A phenylalanine sits in a loop of HicB, a bacterial protein annotated as a pilus assembly protein, and our starting antibody Fv gathers light-chain side chains around its ring. All structures and binding effects discussed here come from computer modelling, and none has been measured.

Target: MKPEDRYHRFVRWSDEDQCYIGYCPDLYFGGTCHGEQEEATYAELCSIVRDEIAHRLAKGEVLPKPAVRATRDLDFAAA

Starting design: VH: QVQLQQSDAELVKPGASVKISCKASGYTNRMSWDHWAKQKPEQGLEWIGYINTDKGRAKYNEKFKGKATLTADKSSSTAYMQLNSLTSEDSAVYFCKREQGDHWGQGTTLTVSS VL: DIQMTQSPASLSVSVGETVTITCRASENIDDDLAWYQQKQGKSPQLLVYAASKLVDGVPSRFSGSGSGTQYSLKINSLQSEDFGSYYCQHYLSSPETFGGGTRLEIK

Folding the sequences together gives this model.
Amino acid sequence: MKPEDRYHRFVRWSDEDQCYIGYCPDLYFGGTCHGEQEEATYAELCSIVRDEIAHRLAKGEVLPKPAVRATRDLDFAAA
Amino acid sequence: QVQLQQSDAELVKPGASVKISCKASGYTNRMSWDHWAKQKPEQGLEWIGYINTDKGRAKYNEKFKGKATLTADKSSSTAYMQLNSLTSEDSAVYFCKREQGDHWGQGTTLTVSS
Amino acid sequence: DIQMTQSPASLSVSVGETVTITCRASENIDDDLAWYQQKQGKSPQLLVYAASKLVDGVPSRFSGSGSGTQYSLKINSLQSEDFGSYYCQHYLSSPETFGGGTRLEIK
Repeated sequence: MKPEDRYHRFVRWSDEDQCYIGYCPDLYFGGTCHGEQEEATYAELCSIVRDEIAHRLAKGEVLPKPAVRATRDLDFAAA
Repeated sequence: QVQLQQSDAELVKPGASVKISCKASGYTNRMSWDHWAKQKPEQGLEWIGYINTDKGRAKYNEKFKGKATLTADKSSSTAYMQLNSLTSEDSAVYFCKREQGDHWGQGTTLTVSS
Repeated sequence: DIQMTQSPASLSVSVGETVTITCRASENIDDDLAWYQQKQGKSPQLLVYAASKLVDGVPSRFSGSGSGTQYSLKINSLQSEDFGSYYCQHYLSSPETFGGGTRLEIK
């Protein structure tokens, strides 16, 4: 399991902004990226999250526990 | 590091207009929503609106429609808020902030003198 | 428009006490809630986002909780540097309304 696999990431259409907006609430406040195509926006979001995790791990930081939305997994250890 | 630098304090007469700037530094090529807020002395914060600095599209709190106009210059990473038809009720500190992260500008004090 | 009702408006407490500040939204805001601290003459500083996510560098004595329409910021073992004003804000839906604020004063 890659470190980023633990974090729920999603893209939603915004009627207000007339675009897709990428989110990763466990790591970011608010919208992270946007685009006119859902799949391309998701790819950008994944790249952003991967870079963030690499940066935090390089600094020796402990990654946050995922808390957004219930999953089949009952608990995640801190990474 | 993302930093937001706002323009200097303004002292203006009633009826005038003012344009406050908010320049981002350290910002990469990521979309950013630039938000604006008003705070009168010893009072709380009021959300004015945001602009998507990439698309130039703005959204306003209904209370500030006609009072505030938000624009952006993508090439200089600067957002602007113009306030029109100024009255003493517009005297306040105005902040910009980016939606991503926890970065606020230092505030711009506007004084509208009788 | 979503209204944010923050309480209390002011609070005088001693160092070492535990403080809880609440925000009630007029409708469900799906945990899209932030808490800010503002020292006099300074810009607000983000403490918590997504209702419960503590920003890096914020002391662990701060915690956010809640869901739906009711949210809280808790400060355990208050320190002298914690006095100032606190604001909640819902976000990601316009208008992004702030709570009325809580002035936290040292008794």

Numbering runs sequentially along each chain. Binder residues are labelled heavy-chain or light-chain, and that phenylalanine is the target's Phe29. Each round modifies the best design so far, the incumbent.

Round 1 tries light-chain Y91H/L92R/S94D, and predicted binding falls steeply. In the incumbent, these CDR-L3 residues rest on the target's Phe29, lie against its Tyr23 and Gly30, and hydrogen-bond to its Glu16, respectively. The mutant cannot be placed reliably. Aspartate near Glu16 could be repulsive, but no swap is isolated.

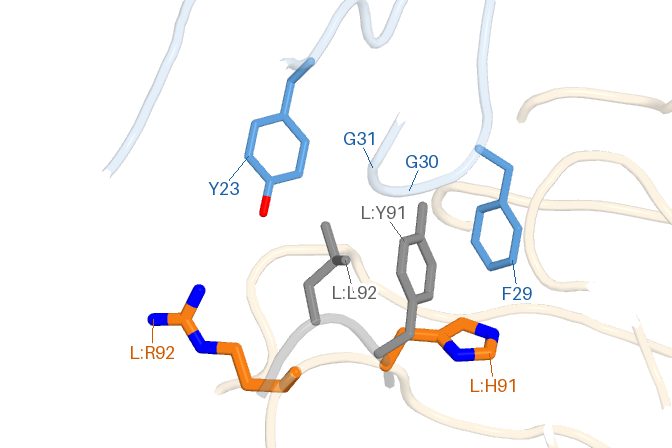
Light-chain Y91H and L92R with target Tyr23, Phe29, Gly30 and Gly31; close-ups show old side chains gray, new ones orange and target residues blue. Only one of the repeated predictions is pictured each time, with dashes for its possible hydrogen bonds; the text follows the consensus of the predictions, so the two can differ.

Round 2 tests light-chain Y91F, which looks like a step backward in the model. Phenylalanine keeps the ring that lay against the target's Phe29, yet no dependable pose emerges. The missing hydroxyl may matter, though the contacts do not reveal why.

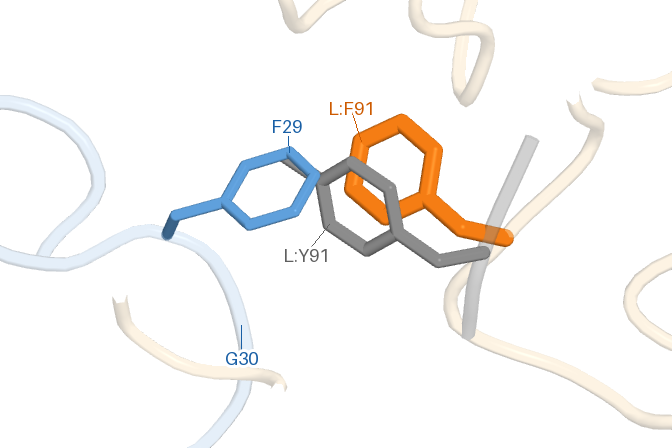
Light-chain Y91F with target Phe29 and Gly30.

In round 3, heavy-chain M31L/R57V yields a predicted binder about equal to the incumbent, which stays. In CDR-H1, methionine only grazes the target's Thr32. In CDR-H2, arginine bonds to the backbone of target Glu16 and leans on Gln18. Neither replacement keeps a lasting contact, so those interactions appear dispensable.

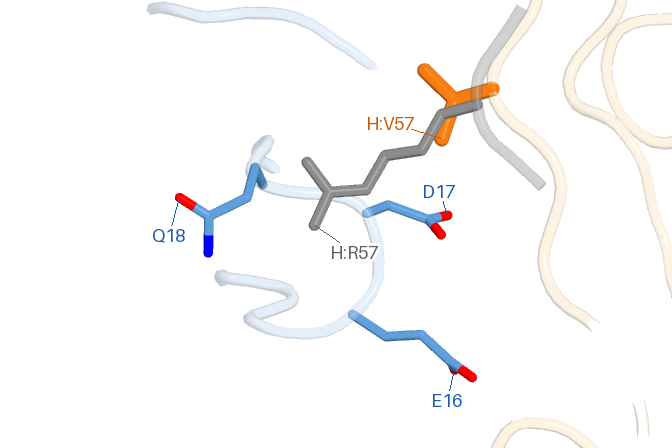
Heavy-chain R57V with target Glu16, Asp17 and Gln18.

Round 4 pairs heavy-chain M31L with light-chain E96R. Per the model, this probably enhances recognition, and both swaps carry forward. The leucine still finds no steady partner. In CDR-L3, however, arginine forms a salt bridge with the target's Glu16, where glutamate made no stable contact. Reversing the charge beside an acidic loop is the likely benefit, although it is never tested alone.

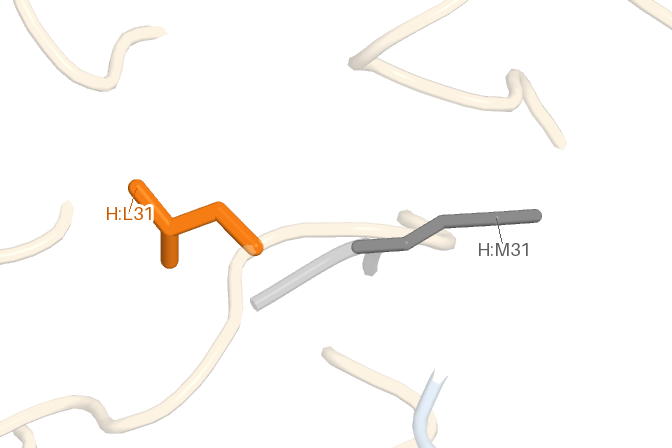
Heavy-chain M31L, with the old binder laid onto the new pose and no target residue close enough to draw.

Round 5 applies heavy-chain R57V by itself, and predicted binding rises, making a new incumbent. Valine gives up arginine's hydrogen bonds to the backbone of target Glu16 and Asp17, while nearby heavy-chain Lys59 gains one to the Glu16 backbone. Perhaps the smaller side chain lets its neighbours settle. Notice that the same swap belonged to a neutral pair before light-chain Arg96 arrived.

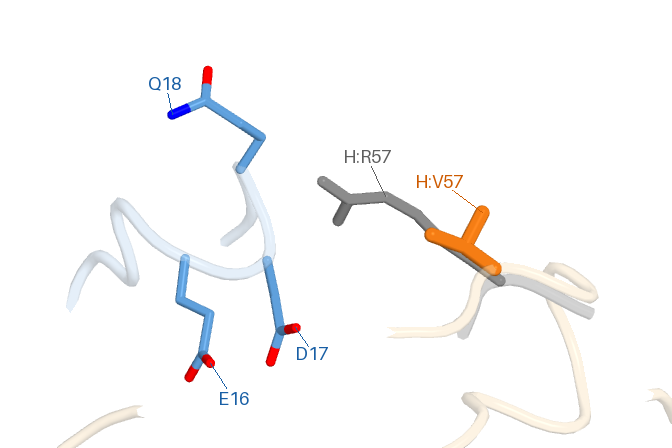
Heavy-chain R57V with target Glu16, Asp17 and Gln18.

In round 6, the heavy-chain S32N/W33Y/N52H mutant looks like a long step backward in the prediction. Tryptophan reached from the target's Asp17 across Ile21, Gly31, Cys33 and His34. Tyrosine keeps only Cys33 and His34. Histidine loses asparagine's bond to target His34, and the new heavy-chain Asn32 holds nothing. The pose shifts, and heavy-chain Tyr50 no longer rests on target Glu16 and Asp17. A weakened hold on that acidic loop may explain the loss.

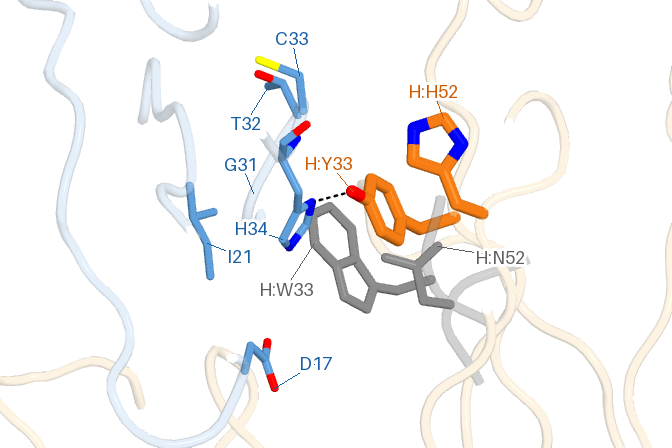
Heavy-chain W33Y and N52H with target Asp17, Ile21, Gly31, Thr32, Cys33 and His34.

In round 7, heavy-chain N29F yields a looser predicted binder. This CDR-H1 asparagine hydrogen-bonds to the target's Tyr28 and to the backbone of its Ile48. Phenylalanine cannot make those side-chain bonds and finds no substitute in this pose, which plausibly accounts for the cost.

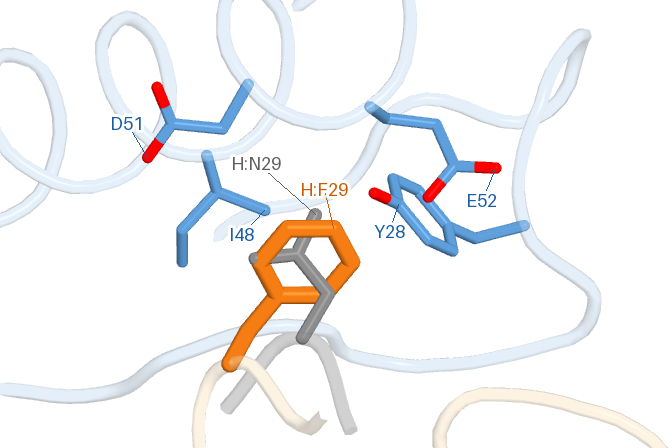
Heavy-chain N29F with target Tyr28, Ile48, Asp51 and Glu52.

Round 8 brings heavy-chain W33R/K55R/Q100P. Per the model, recognition probably improves, and the trio joins the incumbent. Heavy-chain Arg33 trades tryptophan's broad packing for salt bridges with target Glu16 and Asp17. Heavy-chain Arg55 keeps lysine's salt bridge to target Glu36 and extends to Cys19 and the Gln18 backbone. In CDR-H3, proline rests on target Gly31, replacing glutamine's contacts with Tyr28 and Thr32. Heavy-chain Leu31 now settles against target Gly31 and Thr32, bonding backbone to backbone with the latter. Better charge matching is a reasonable inference, but the credit belongs to the set.

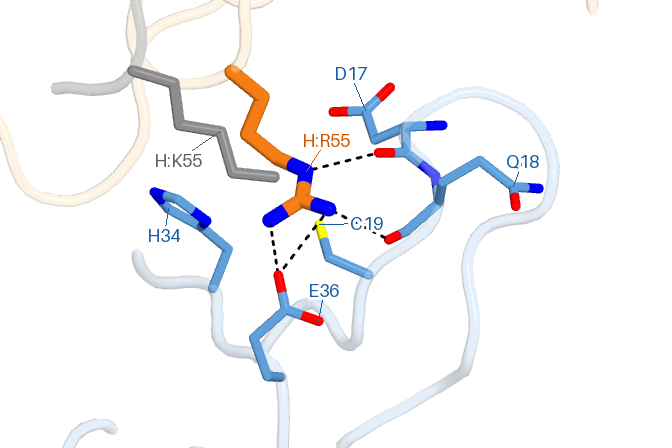
Heavy-chain K55R with target Asp17, Gln18, Cys19, His34 and Glu36.

Round 9 combines heavy-chain R30K with light-chain D32E. Predicted binding stays level, and neither is kept. Lysine preserves arginine's salt bridge to the target's Glu44, while the longer CDR-L1 acid switches from target Arg72 to Arg12. Both swaps conserve charge, which may be why so little changes.

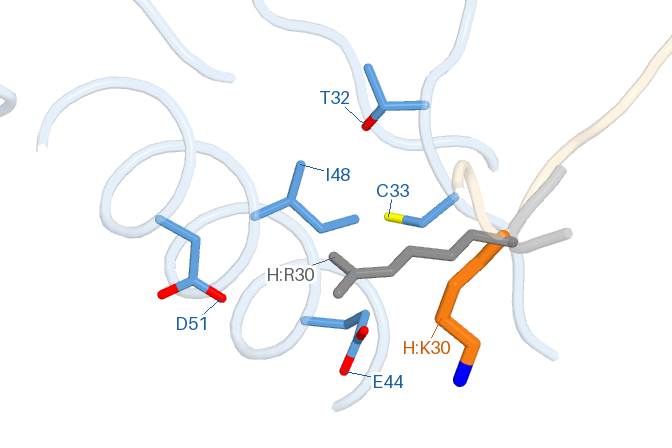
Heavy-chain R30K with target Thr32, Cys33, Glu44, Ile48 and Asp51.

In round 10, heavy-chain N29F/R30K/S32N looks like a wash in the model, so the incumbent stays. Heavy-chain Asn29 has by now lost its target contacts, and phenylalanine finds packing on target Tyr28 and Thr32. Unlike in round 7, it has no bonds to the target to break. Lysine touches target Glu44 without a salt bridge, and heavy-chain position 32 remains unengaged.

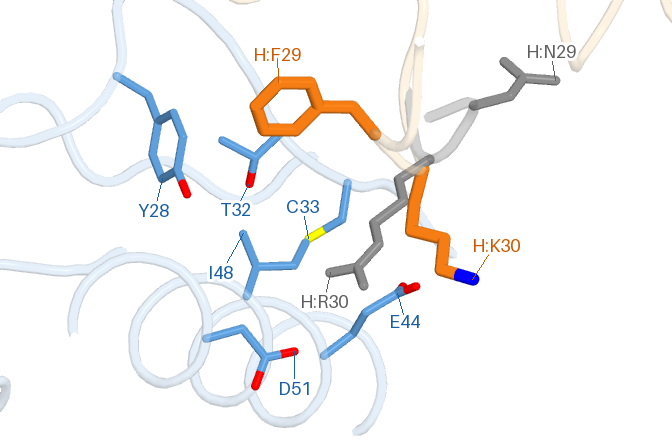
Heavy-chain R30K and N29F with target Tyr28, Thr32, Cys33, Glu44, Ile48 and Asp51.

In round 11, light-chain Y91R yields a much looser predicted binder. Arginine still lies against the target's Phe29, so contact alone does not explain the drop. A charge may be unwelcome in this largely nonpolar pocket. Since phenylalanine also fared worse, the position seems to favor tyrosine's ring and hydroxyl together.

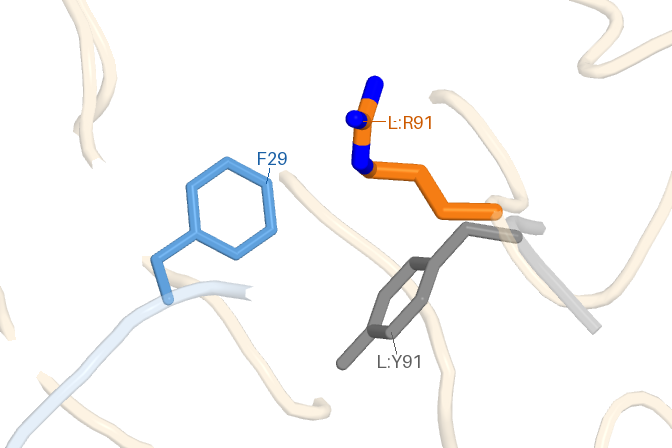
Light-chain Y91R with target Phe29.

Round 12 makes heavy-chain T53A, which per the model probably leaves recognition intact. Neither side chain engages the target. Neighbouring heavy-chain Asp54 loses its bond to target His34 at no evident cost, and the incumbent remains.

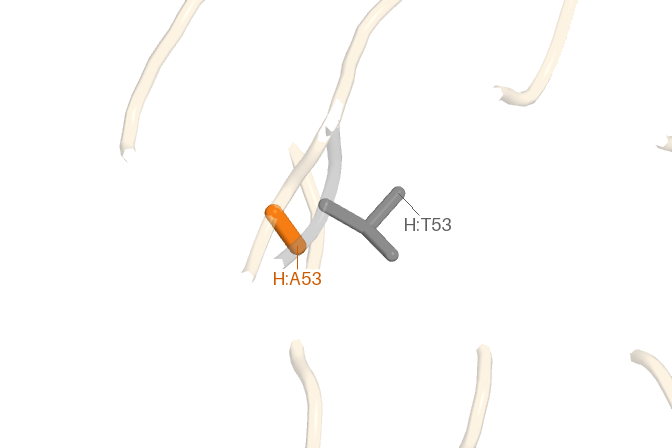
Heavy-chain T53A, with no target residue close enough to draw.

Round 13 joins heavy-chain P100Y/G101Q to light-chain A34I, and predicted binding falls sharply. Tyrosine only brushes the target's Gly31, where proline sat snugly. Glutamine reaches target Tyr28 but loses glycine's backbone bond to Phe29, against which isoleucine now presses. Heavy-chain Glu99 also leaves target Gly30. Every swap adds bulk, suggesting crowding around this loop.

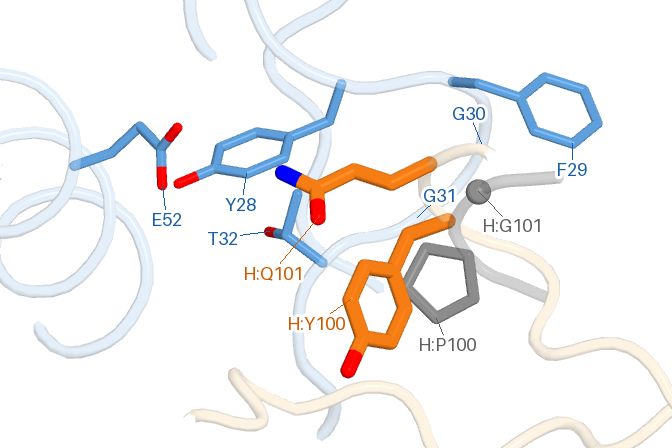
Heavy-chain P100Y and G101Q with target Tyr28, Phe29, Gly30, Gly31, Thr32 and Glu52.

In round 14, heavy-chain R55D with light-chain D32A looks like a major step backward in the prediction. The original residues form salt bridges with target Glu36 and Arg72, respectively. Aspartate would bring a like charge toward Glu36, and alanine has no charge to offer Arg72. No trustworthy pose results, and either swap could be responsible.

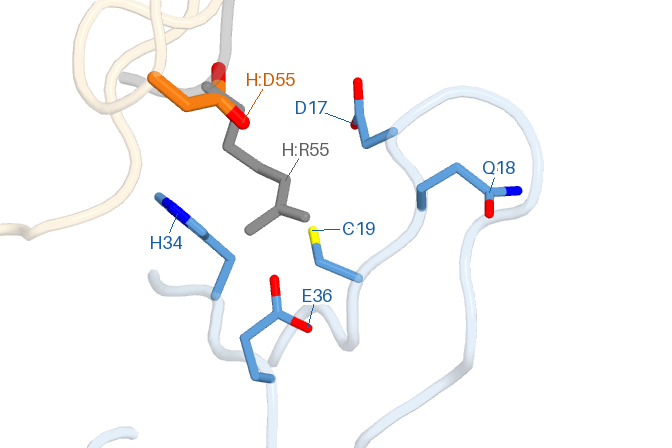
Heavy-chain R55D with target Asp17, Gln18, Cys19, His34 and Glu36.

In round 15, heavy-chain N29F/R30K/A58T yields a predicted binder equivalent to the incumbent and is not adopted. Phenylalanine again meets the target's Tyr28 and Thr32, while lysine stays by Cys33 and His34 but loses Glu44. Threonine, like alanine, makes no lasting contact. Gains and losses may simply cancel.

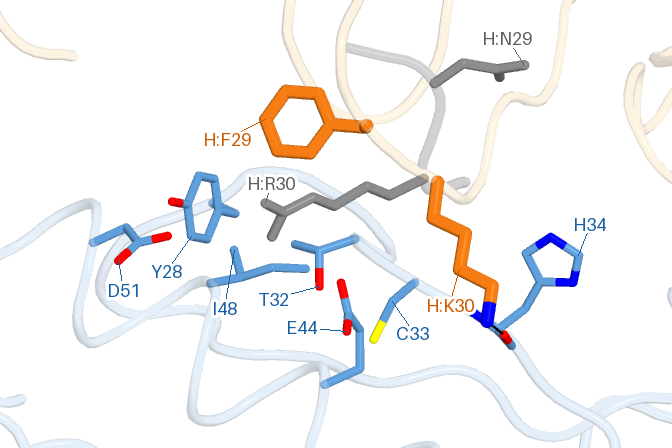
Heavy-chain R30K and N29F with target Tyr28, Thr32, Cys33, His34, Glu44, Ile48 and Asp51.

The best design overall is therefore that of round 8, carrying heavy-chain M31L/W33R/K55R/R57V/Q100P and light-chain E96R. Its predicted binding far exceeds the starting design's, with moderate confidence in the modelled interface.

Final design: VH: QVQLQQSDAELVKPGASVKISCKASGYTNRLSRDHWAKQKPEQGLEWIGYINTDRGVAKYNEKFKGKATLTADKSSSTAYMQLNSLTSEDSAVYFCKREPGDHWGQGTTLTVSS VL: DIQMTQSPASLSVSVGETVTITCRASENIDDDLAWYQQKQGKSPQLLVYAASKLVDGVPSRFSGSGSGTQYSLKINSLQSEDFGSYYCQHYLSSPRTFGGGTRLEIK

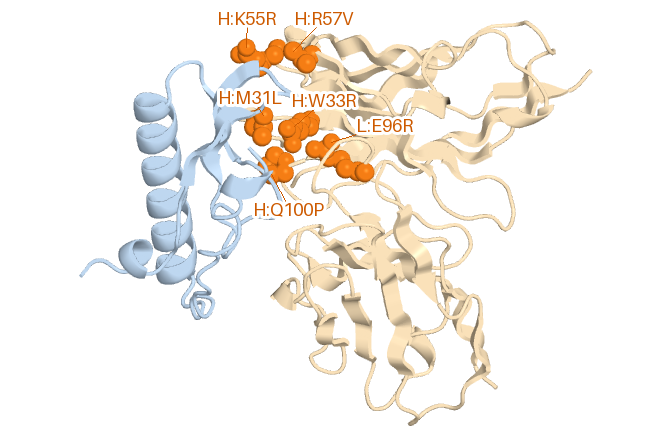
The whole final complex, with the target pale blue, the binder pale orange and side chains that differ from the start as orange spheres.

What does this target want? The predictions favor positive charge facing its acids: heavy-chain Arg33 and light-chain Arg96 at the Glu16–Asp17 loop, and heavy-chain Arg55 at Glu36. Heavy-chain position 30, near target Glu44, accepts arginine or lysine in the combinations tried, and an acid at light-chain position 32 complements the target's arginines. Heavy-chain position 57 does better with valine once light-chain Arg96 is present.

Around the target's Phe29, the predictions favor light-chain Tyr91 alongside Leu46 and Tyr49, with compact residues at light-chain Ala34 and heavy-chain Pro100 and Gly101. Heavy-chain Leu31 supplies nonpolar packing along the adjoining target strand. The changes to avoid, on this computed evidence, are replacing light-chain Tyr91, crowding the Phe29 loop and pointing acids at the target's own acids, though the last two lessons rest on combined swaps.